Design review of a minibinder against molybdopterin synthase

The target was the catalytic subunit of bacterial molybdopterin synthase.

Target sequence: MKLTVRVQEADFNLQNEYDALLKDAENTGAVAAFVGRVRDRDTDTPLFHLFLEHYPEVTEHEIERIAHEAETRWPLTACTVIHRVGLLEADDQIVLVLTASEHRKAAFSAAEFLMDYLKTQAPFWKQERFSDGREHWVEAKQSDAEAADKWR

Starting binder sequence: MTALEILEEFKKAVDNGDMDRADDLAEELIEAIKNEIKDKEIKYDFLGEILYMVGGRGKNGKLKIAPVFLKKEHLKRLVEKLKALQ

Predicted structure:
Amino acid sequence: MKLTVRVQEADFNLQNEYDALLKDAENTGAVAAFVGRVRDRDTDTPLFHLFLEHYPEVTEHEIERIAHEAETRWPLTACTVIHRVGLLEADDQIVLVLTASEHRKAAFSAAEFLMDYLKTQAPFWKQERFSDGREHWVEAKQSDAEAADKWR
Amino acid sequence: MTALEILEEFKKAVDNGDMDRADDLAEELIEAIKNEIKDKEIKYDFLGEILYMVGGRGKNGKLKIAPVFLKKEHLKRLVEKLKALQ
């Protein structure tokens, strides 16, 4: 399949990536798209910004491995995974997952699989910084581990 | 220390509940893998498995092991894989 994996500080444009995904595409009947965004926390202390870190080269390698695993499970014609790192603010885009297949169920299932595995298997770390000056490195969540476990 | 020796010490620290030592050994293990394994694909596979257990950074900025991803069978398999390269 056509595979694009990028880890970058710069933002991405959904329409541009959608058009690039389908360039010279044949037999694509469905595209699923997921965009993750920075949420302002549902608390009395608003999020000032989010700092995202990855482990260069290793993180990209893991995303590629996960994408190839998805290809073994579903008949994908193309896949794009773009993940941002660095300093992000509330409402910024974080991650884009595009999956293309002949059939809608494959496109949707692969997109969900990729997101569930990205949250647990790709090395990314988040530091939340709040308007009151508090900072904290976000710990891994049991719910993310459980979401990935359903594909095992 | 070799990567295998560090990994065995890491497993002992985890088994004993000494997570401060486990955190330090994880950083040492990463550096040892980078130095000892020349095949890029094999190196990144090992680094990915080690980093899977890392939940982020502690207050001191050092890598911190996430207990939720720390599984005994994963460590056993990782030891076996590293032995097979020796």

Every structure and every effect on binding described here was a computational prediction, and none was measured.

When the replacement G55K was made, the binder was predicted to bind the target better. Gly55, in a binder loop, had only grazed the target around Trp125 and Glu139. Lysine reached target Thr120 and formed hydrogen bonds to the backbone of both that residue and Ala122. Binder Arg57 and Leu63 also settled against target Trp125, while Val54 lost its packing there. A lysine amine is a good partner for exposed backbone carbonyls, which probably explained the gain. This variant became the parent sequence, on which further changes were made.

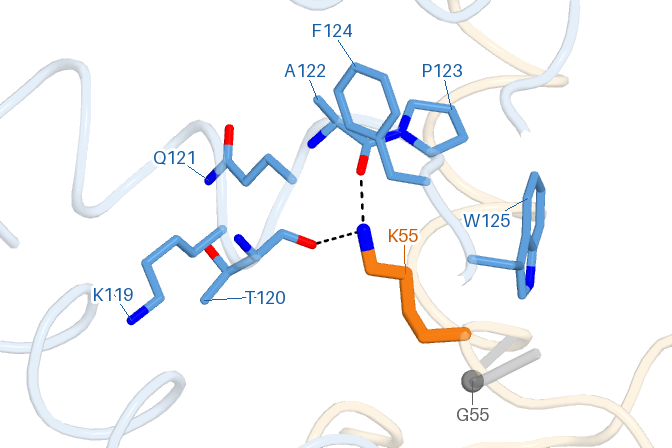
G55K beside target Thr120, Ala122 and Trp125, with the old residue in gray, the new side chain in orange and target residues in blue. Dashes in these pictures mark polar contacts in a single prediction; the discussion ignores those that don't recur across predictions.

Benchmarked against the parent sequence, the K64H variant ranked far lower for predicted binding. Lys64, on the binder's second strand, had formed a salt bridge with target Glu139 in the starting design but only brushed it in the parent. Histidine made no stable contact, and binder Arg57 came away from target Trp125. Losing a positive charge near a glutamate may have mattered, but the contacts did not explain so large a drop. Lys64 was kept.

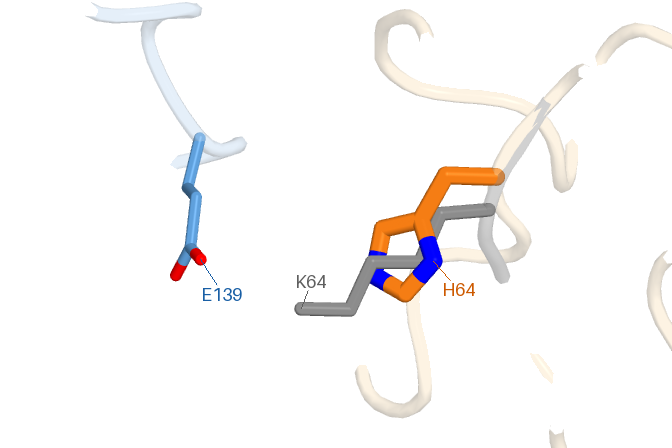
The K64H replacement, shown with target Glu139.

For the variant combining Y52L and F69M, the modelled interface bound worse. Tyr52, in the binder's third helix, had rested against target Thr120 and Gln121, whereas leucine met Gln121 and Ala122. Phe69, in a binder loop, had covered target Thr120, Ala140 and Ala145, and methionine retained only Ala140. The hydrogen bonds from binder Asp45 to target His61 and from binder Lys55 to target Ala122 also disappeared. Removing both aromatic rings from around Thr120 plausibly loosened the fit, though this variant could not apportion the loss. Neither replacement was retained.

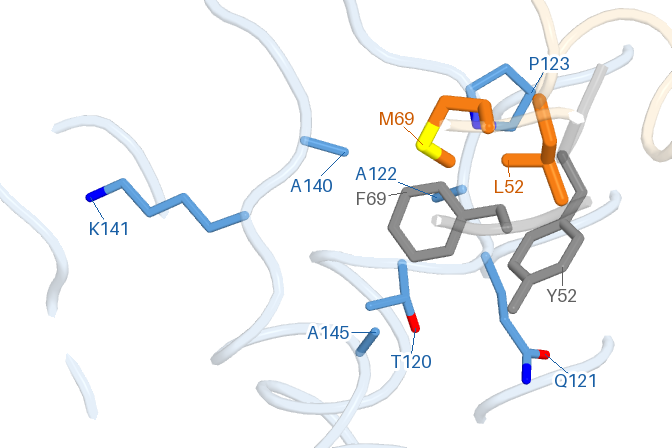
Y52L and F69M with target Thr120, Gln121, Ala122, Ala140 and Ala145.

With L51P introduced, the computed affinity of the binder for the target fell sharply. Leu51, in the third helix, had nestled among target Tyr55, Val58, Pro123 and Trp125, a largely hydrophobic patch. The proline variant could not be placed reliably on the target, so its contacts were unknown. Proline lacks both leucine's reach and the backbone amide hydrogen that a helix uses, and either deficit could have contributed. The parent sequence stood.

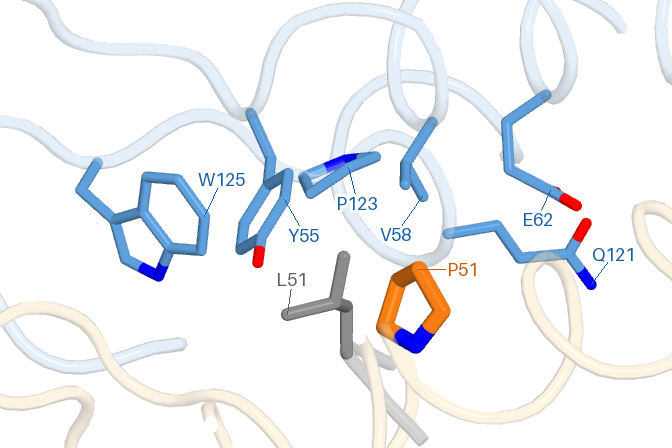
The site of L51P, with target Tyr55, Val58, Pro123 and Trp125.

For the variant carrying Y44L and G56M, the predicted affinity improved. In the third helix, Leu44 preserved the tyrosine's contacts with target Glu57, Val58 and His61 while giving up its hydrogen bond to Glu57. On the binder's first strand, Gly56 had scarcely reached target Trp125, whereas methionine lay against Glu139 and Ala140 in a target loop. The added coverage may have helped, and the tyrosine's hydrogen bond appeared dispensable, but neither replacement could be credited alone. Both entered the parent sequence.

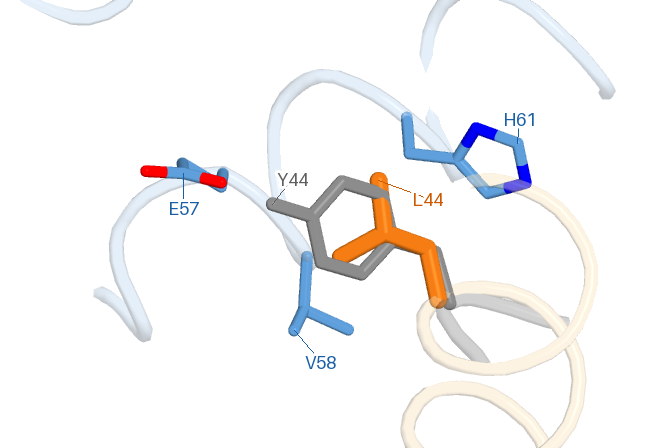
Y44L alongside target Glu57, Val58 and His61.

For the binder carrying L51V, association with the target was predicted to be less favorable than for the parent sequence. Valine still touched target Tyr55, Val58, Pro123 and Trp125, but binder Tyr52 and Lys55 both lost their packing against target Thr120, and new contacts elsewhere evidently did not compensate. Valine is shorter than leucine and less suited to a helix, so it may have reached the patch only by shifting its neighbors. Leu51 stayed.

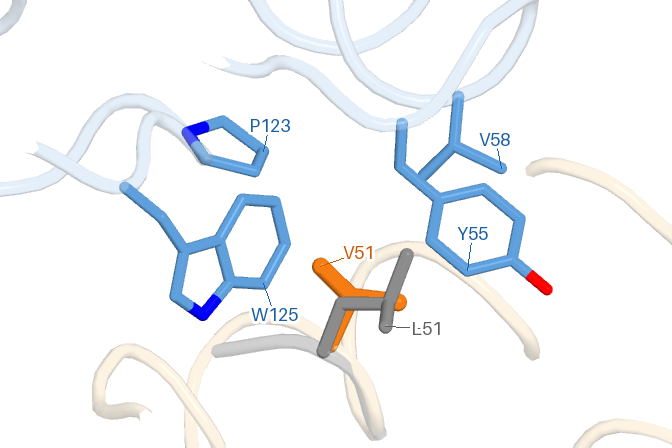
L51V among target Tyr55, Val58, Pro123 and Trp125.

When E41T and L51N were made together, the binder was expected to bind far worse. Position 41, in the third helix, only skimmed target His61 as either glutamate or threonine. Asn51 kept target Tyr55 and Pro123 but lost Val58 and Trp125, and binder Lys34 lost its hydrogen bond to target Tyr55. A short polar amide in a hydrophobic patch seemed the likelier cause, although the two replacements were not separated. Both were dropped.

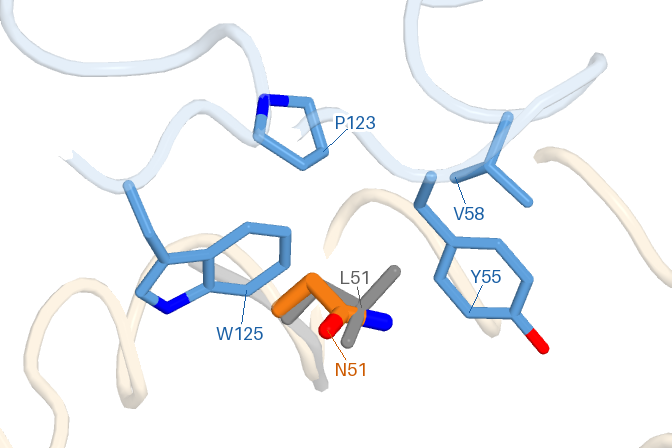
L51N shown with target Tyr55, Val58, Pro123 and Trp125.

Compared with the parent sequence, the K59S variant ranked about equally for predicted binding. Neither lysine nor serine made a lasting contact with the target from this binder loop, which was consistent with the indifference to length and charge. The replacement was not carried forward.

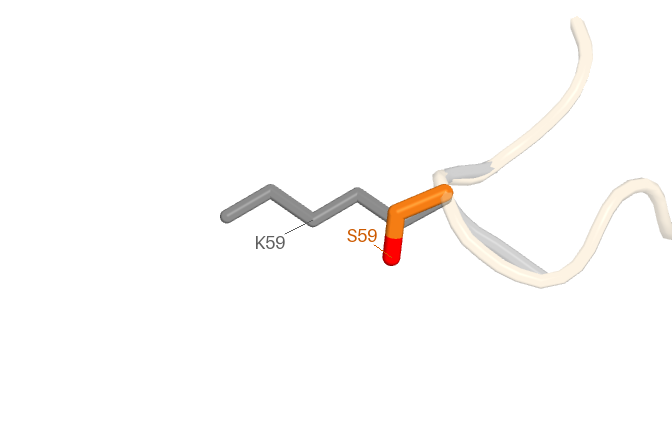
K59S on the binder, with no target residue near enough to draw.

For the variant pairing Y52L with V68M, the modelled interface bound about as well as before. Binder Leu52 kept target Gln121 and lost Thr120. In the loop, Val68 had touched target Ala140 and Gln142, while methionine touched Ala140 and Ala145. The tolerance of Y52L here cast suspicion on F69M in the earlier pair, but the parent had changed and V68M could have masked a cost. Tyr52 and Val68 remained.

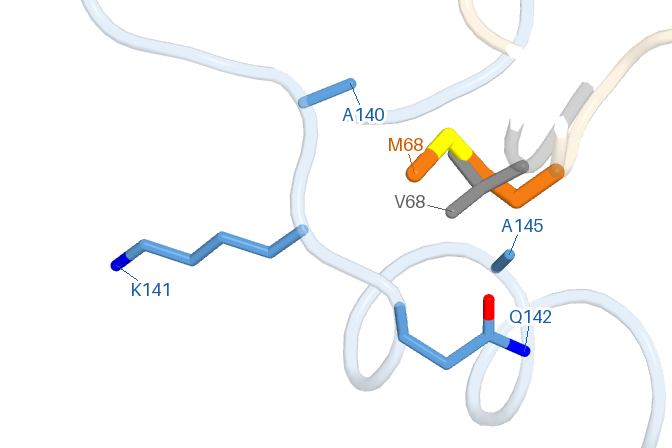
V68M near target Ala140, Lys141, Gln142 and Ala145.

With K40N introduced, the predicted affinity held roughly steady. Lys40, in the binder's third helix, had formed a salt bridge with target Glu57, which asparagine hardly reached. Meanwhile, binder Glu41 made closer contact with target His61. That may have offset the loss, or the salt bridge may have been worth little, as is common where water competes for the charges. The parent sequence was unchanged.

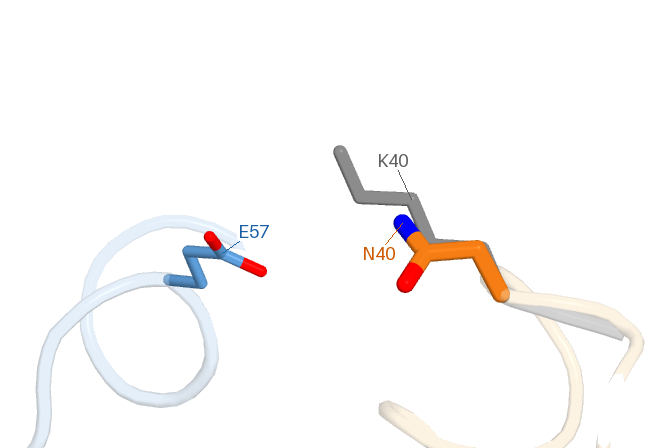
The K40N replacement beside target Glu57.

For the variant with L47K and L51M, the computed affinity declined steeply. Both leucines lay in the binder's third helix and touched target Val58, with Leu51 also meeting the rest of the hydrophobic patch. No dependable bound arrangement emerged for the variant. A charge next to Val58, a more flexible side chain at binder position 51, or both could have been responsible. Neither replacement was adopted.

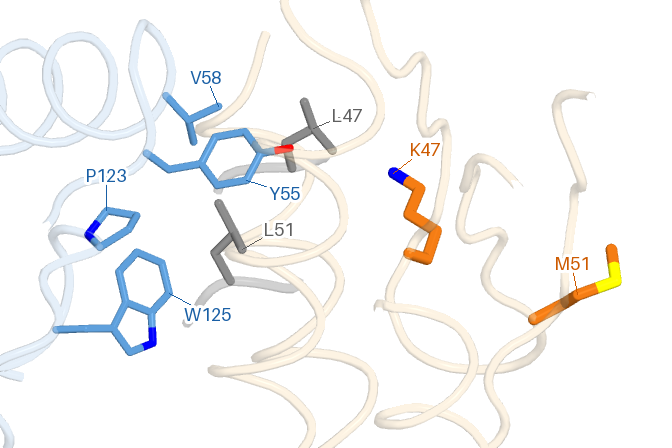
L47K and L51M laid onto the parent's pose, with target Tyr55, Val58, Pro123 and Trp125.

For the binder carrying L51K, predicted association was strongly disfavored relative to the parent sequence. Lysine still lay against target Tyr55, Pro123 and Trp125 but no longer met Val58. Binder Lys55 gained a hydrogen bond to the backbone of target Lys119, which did not rescue the variant. Burying a charge among nonpolar side chains was probably costly, and the loss of Val58 echoed the asparagine variant. Leucine was again retained.

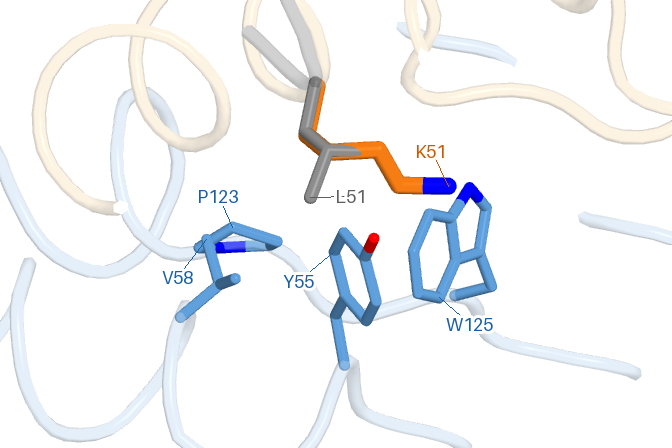
L51K with target Tyr55, Val58, Pro123 and Trp125 around it.

When L44H and M56G were made, the binder was predicted to bind worse. His44 touched the same target residues as leucine had, namely Glu57, Val58 and His61. Restoring glycine at binder position 56 removed the contacts with target Glu139 and Ala140, leaving a faint touch on Trp125, and binder Lys55 lost its packing against target Thr120. The contacts pointed toward position 56, though a cost from the more polar histidine could not be excluded. The variant was set aside.

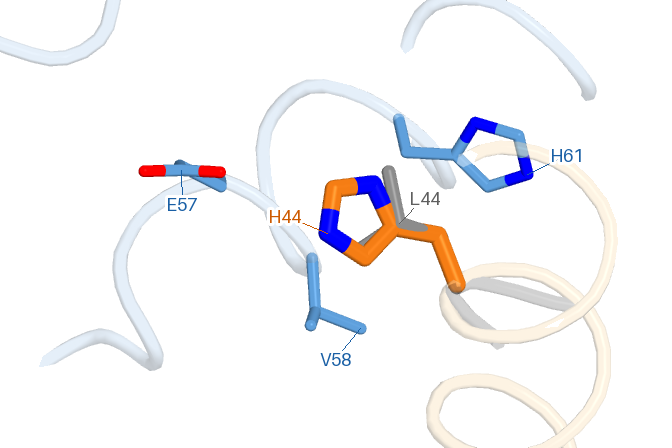
L44H next to target Glu57, Val58 and His61.

Set against the parent sequence, the V68Y variant ranked about the same for computed binding. Tyrosine stayed against target Gln142 and added a hydrogen bond to it, but gave up valine's contact with target Ala140. Together with the methionine variant, this suggested that the loop position could accept larger side chains without clear benefit. Val68 was kept.

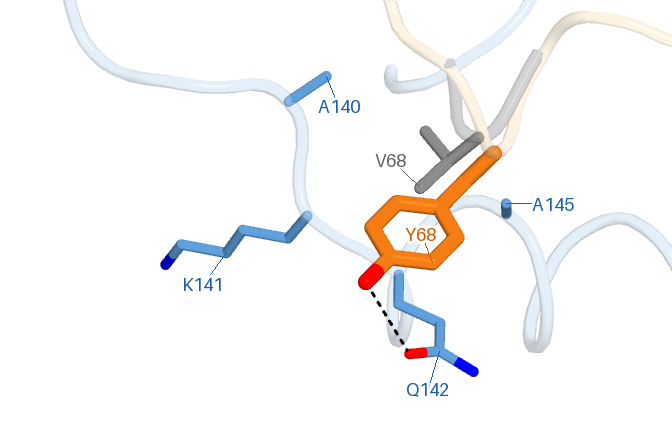
V68Y shown with target Ala140, Lys141, Gln142 and Ala145.

For the K34L variant, the predicted interface bound much like the parent's. Lys34, in the binder's second helix, had donated a hydrogen bond to target Tyr55, whereas leucine made only glancing contact with that residue. The bond therefore seemed to contribute little. The replacement was not taken up.

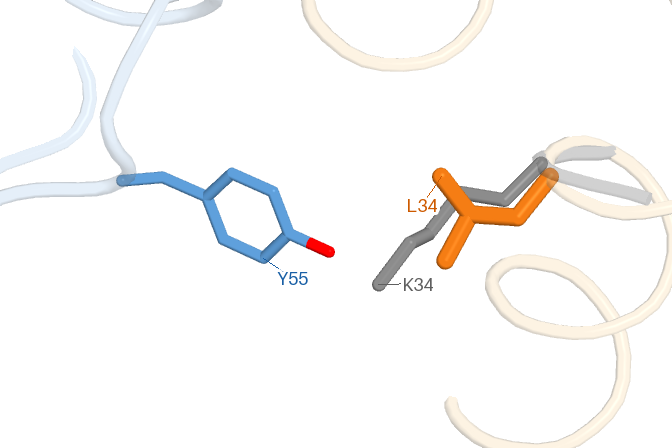
The K34L replacement near target Tyr55.

With M56D introduced, the modelled affinity for the target rose. Methionine had leaned from the first strand against target Glu139 and Ala140. Aspartate maintained the Glu139 contact and formed a hydrogen bond to the backbone of Ala140, while binder Glu41 drew closer to target His61. A carboxylate is a good acceptor for a backbone amide, and that directed bond probably outweighed any repulsion from Glu139. This variant became the parent sequence.

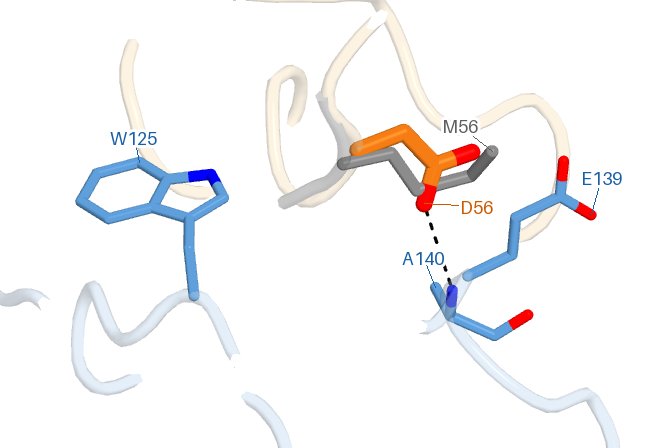
M56D with target Trp125, Glu139 and Ala140.

For the K55I variant, the predicted affinity declined. Isoleucine's side chain could not reproduce the lysine's hydrogen bonds to the backbone of target Thr120 and Ala122. It made a backbone hydrogen bond with target Trp125, but binder Val54 lost its own. Target Glu139 gained a salt bridge with binder Lys64 while also sitting close to the like charge of binder Asp56. The result suggested that lysine's value lay in its polar tip more than its bulk, and Lys55 stayed.

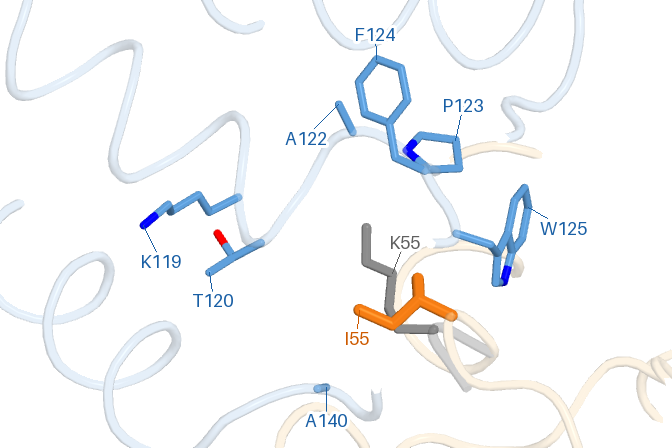
K55I beside target Thr120, Ala122 and Trp125.

The best design overall was the variant that introduced Asp56. It differed from the start by Y44L, G55K and G56D, ranked far above it for predicted binding, and had a confidently modelled interface.

Final binder sequence: MTALEILEEFKKAVDNGDMDRADDLAEELIEAIKNEIKDKEIKLDFLGEILYMVKDRGKNGKLKIAPVFLKKEHLKRLVEKLKALQ

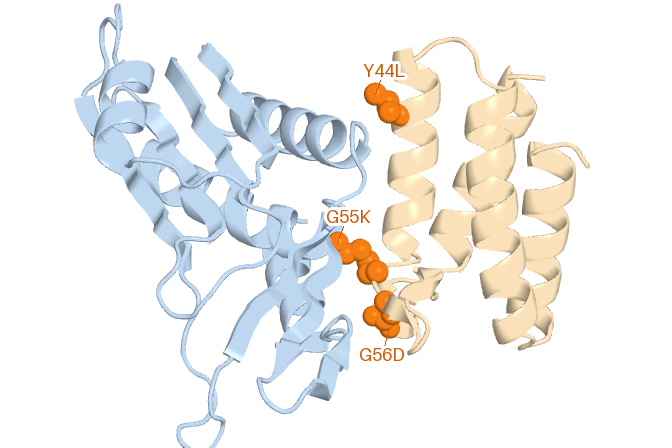
The whole final complex, with the target in pale blue, the binder in pale orange and the side chains that differ from the start as orange spheres.

The predictions favored, most consistently, leucine at binder position 51, seated among target Tyr55, Val58, Pro123 and Trp125. Valine there was worse, and proline and lysine were far worse, as were the paired variants containing asparagine or methionine. Binder Leu44 and Leu47 extended this nonpolar face over target Val58, though neither was tested alone.

Around that patch, the predictions favored polar side chains able to reach the target's backbone: lysine at binder position 55 for Thr120 and Ala122, and aspartate at 56 for Ala140. They also favored lysine over histidine at binder position 64, for reasons the contacts left unclear. Binder Tyr52 and Phe69 supplied aromatic contact around target Thr120. Binder Asp45 bonded to target His61, and binder Arg57 paired with target Glu53 while lying against Trp125 and Trp137, but neither position was varied.

Binder positions 34, 40, 59 and 68 tolerated the replacements tried and looked the most open to change. The predictions argued against shortening or charging the binder's side chain at 51, putting proline there, replacing Lys55 with a nonpolar residue, and removing both aromatic rings at 52 and 69 together.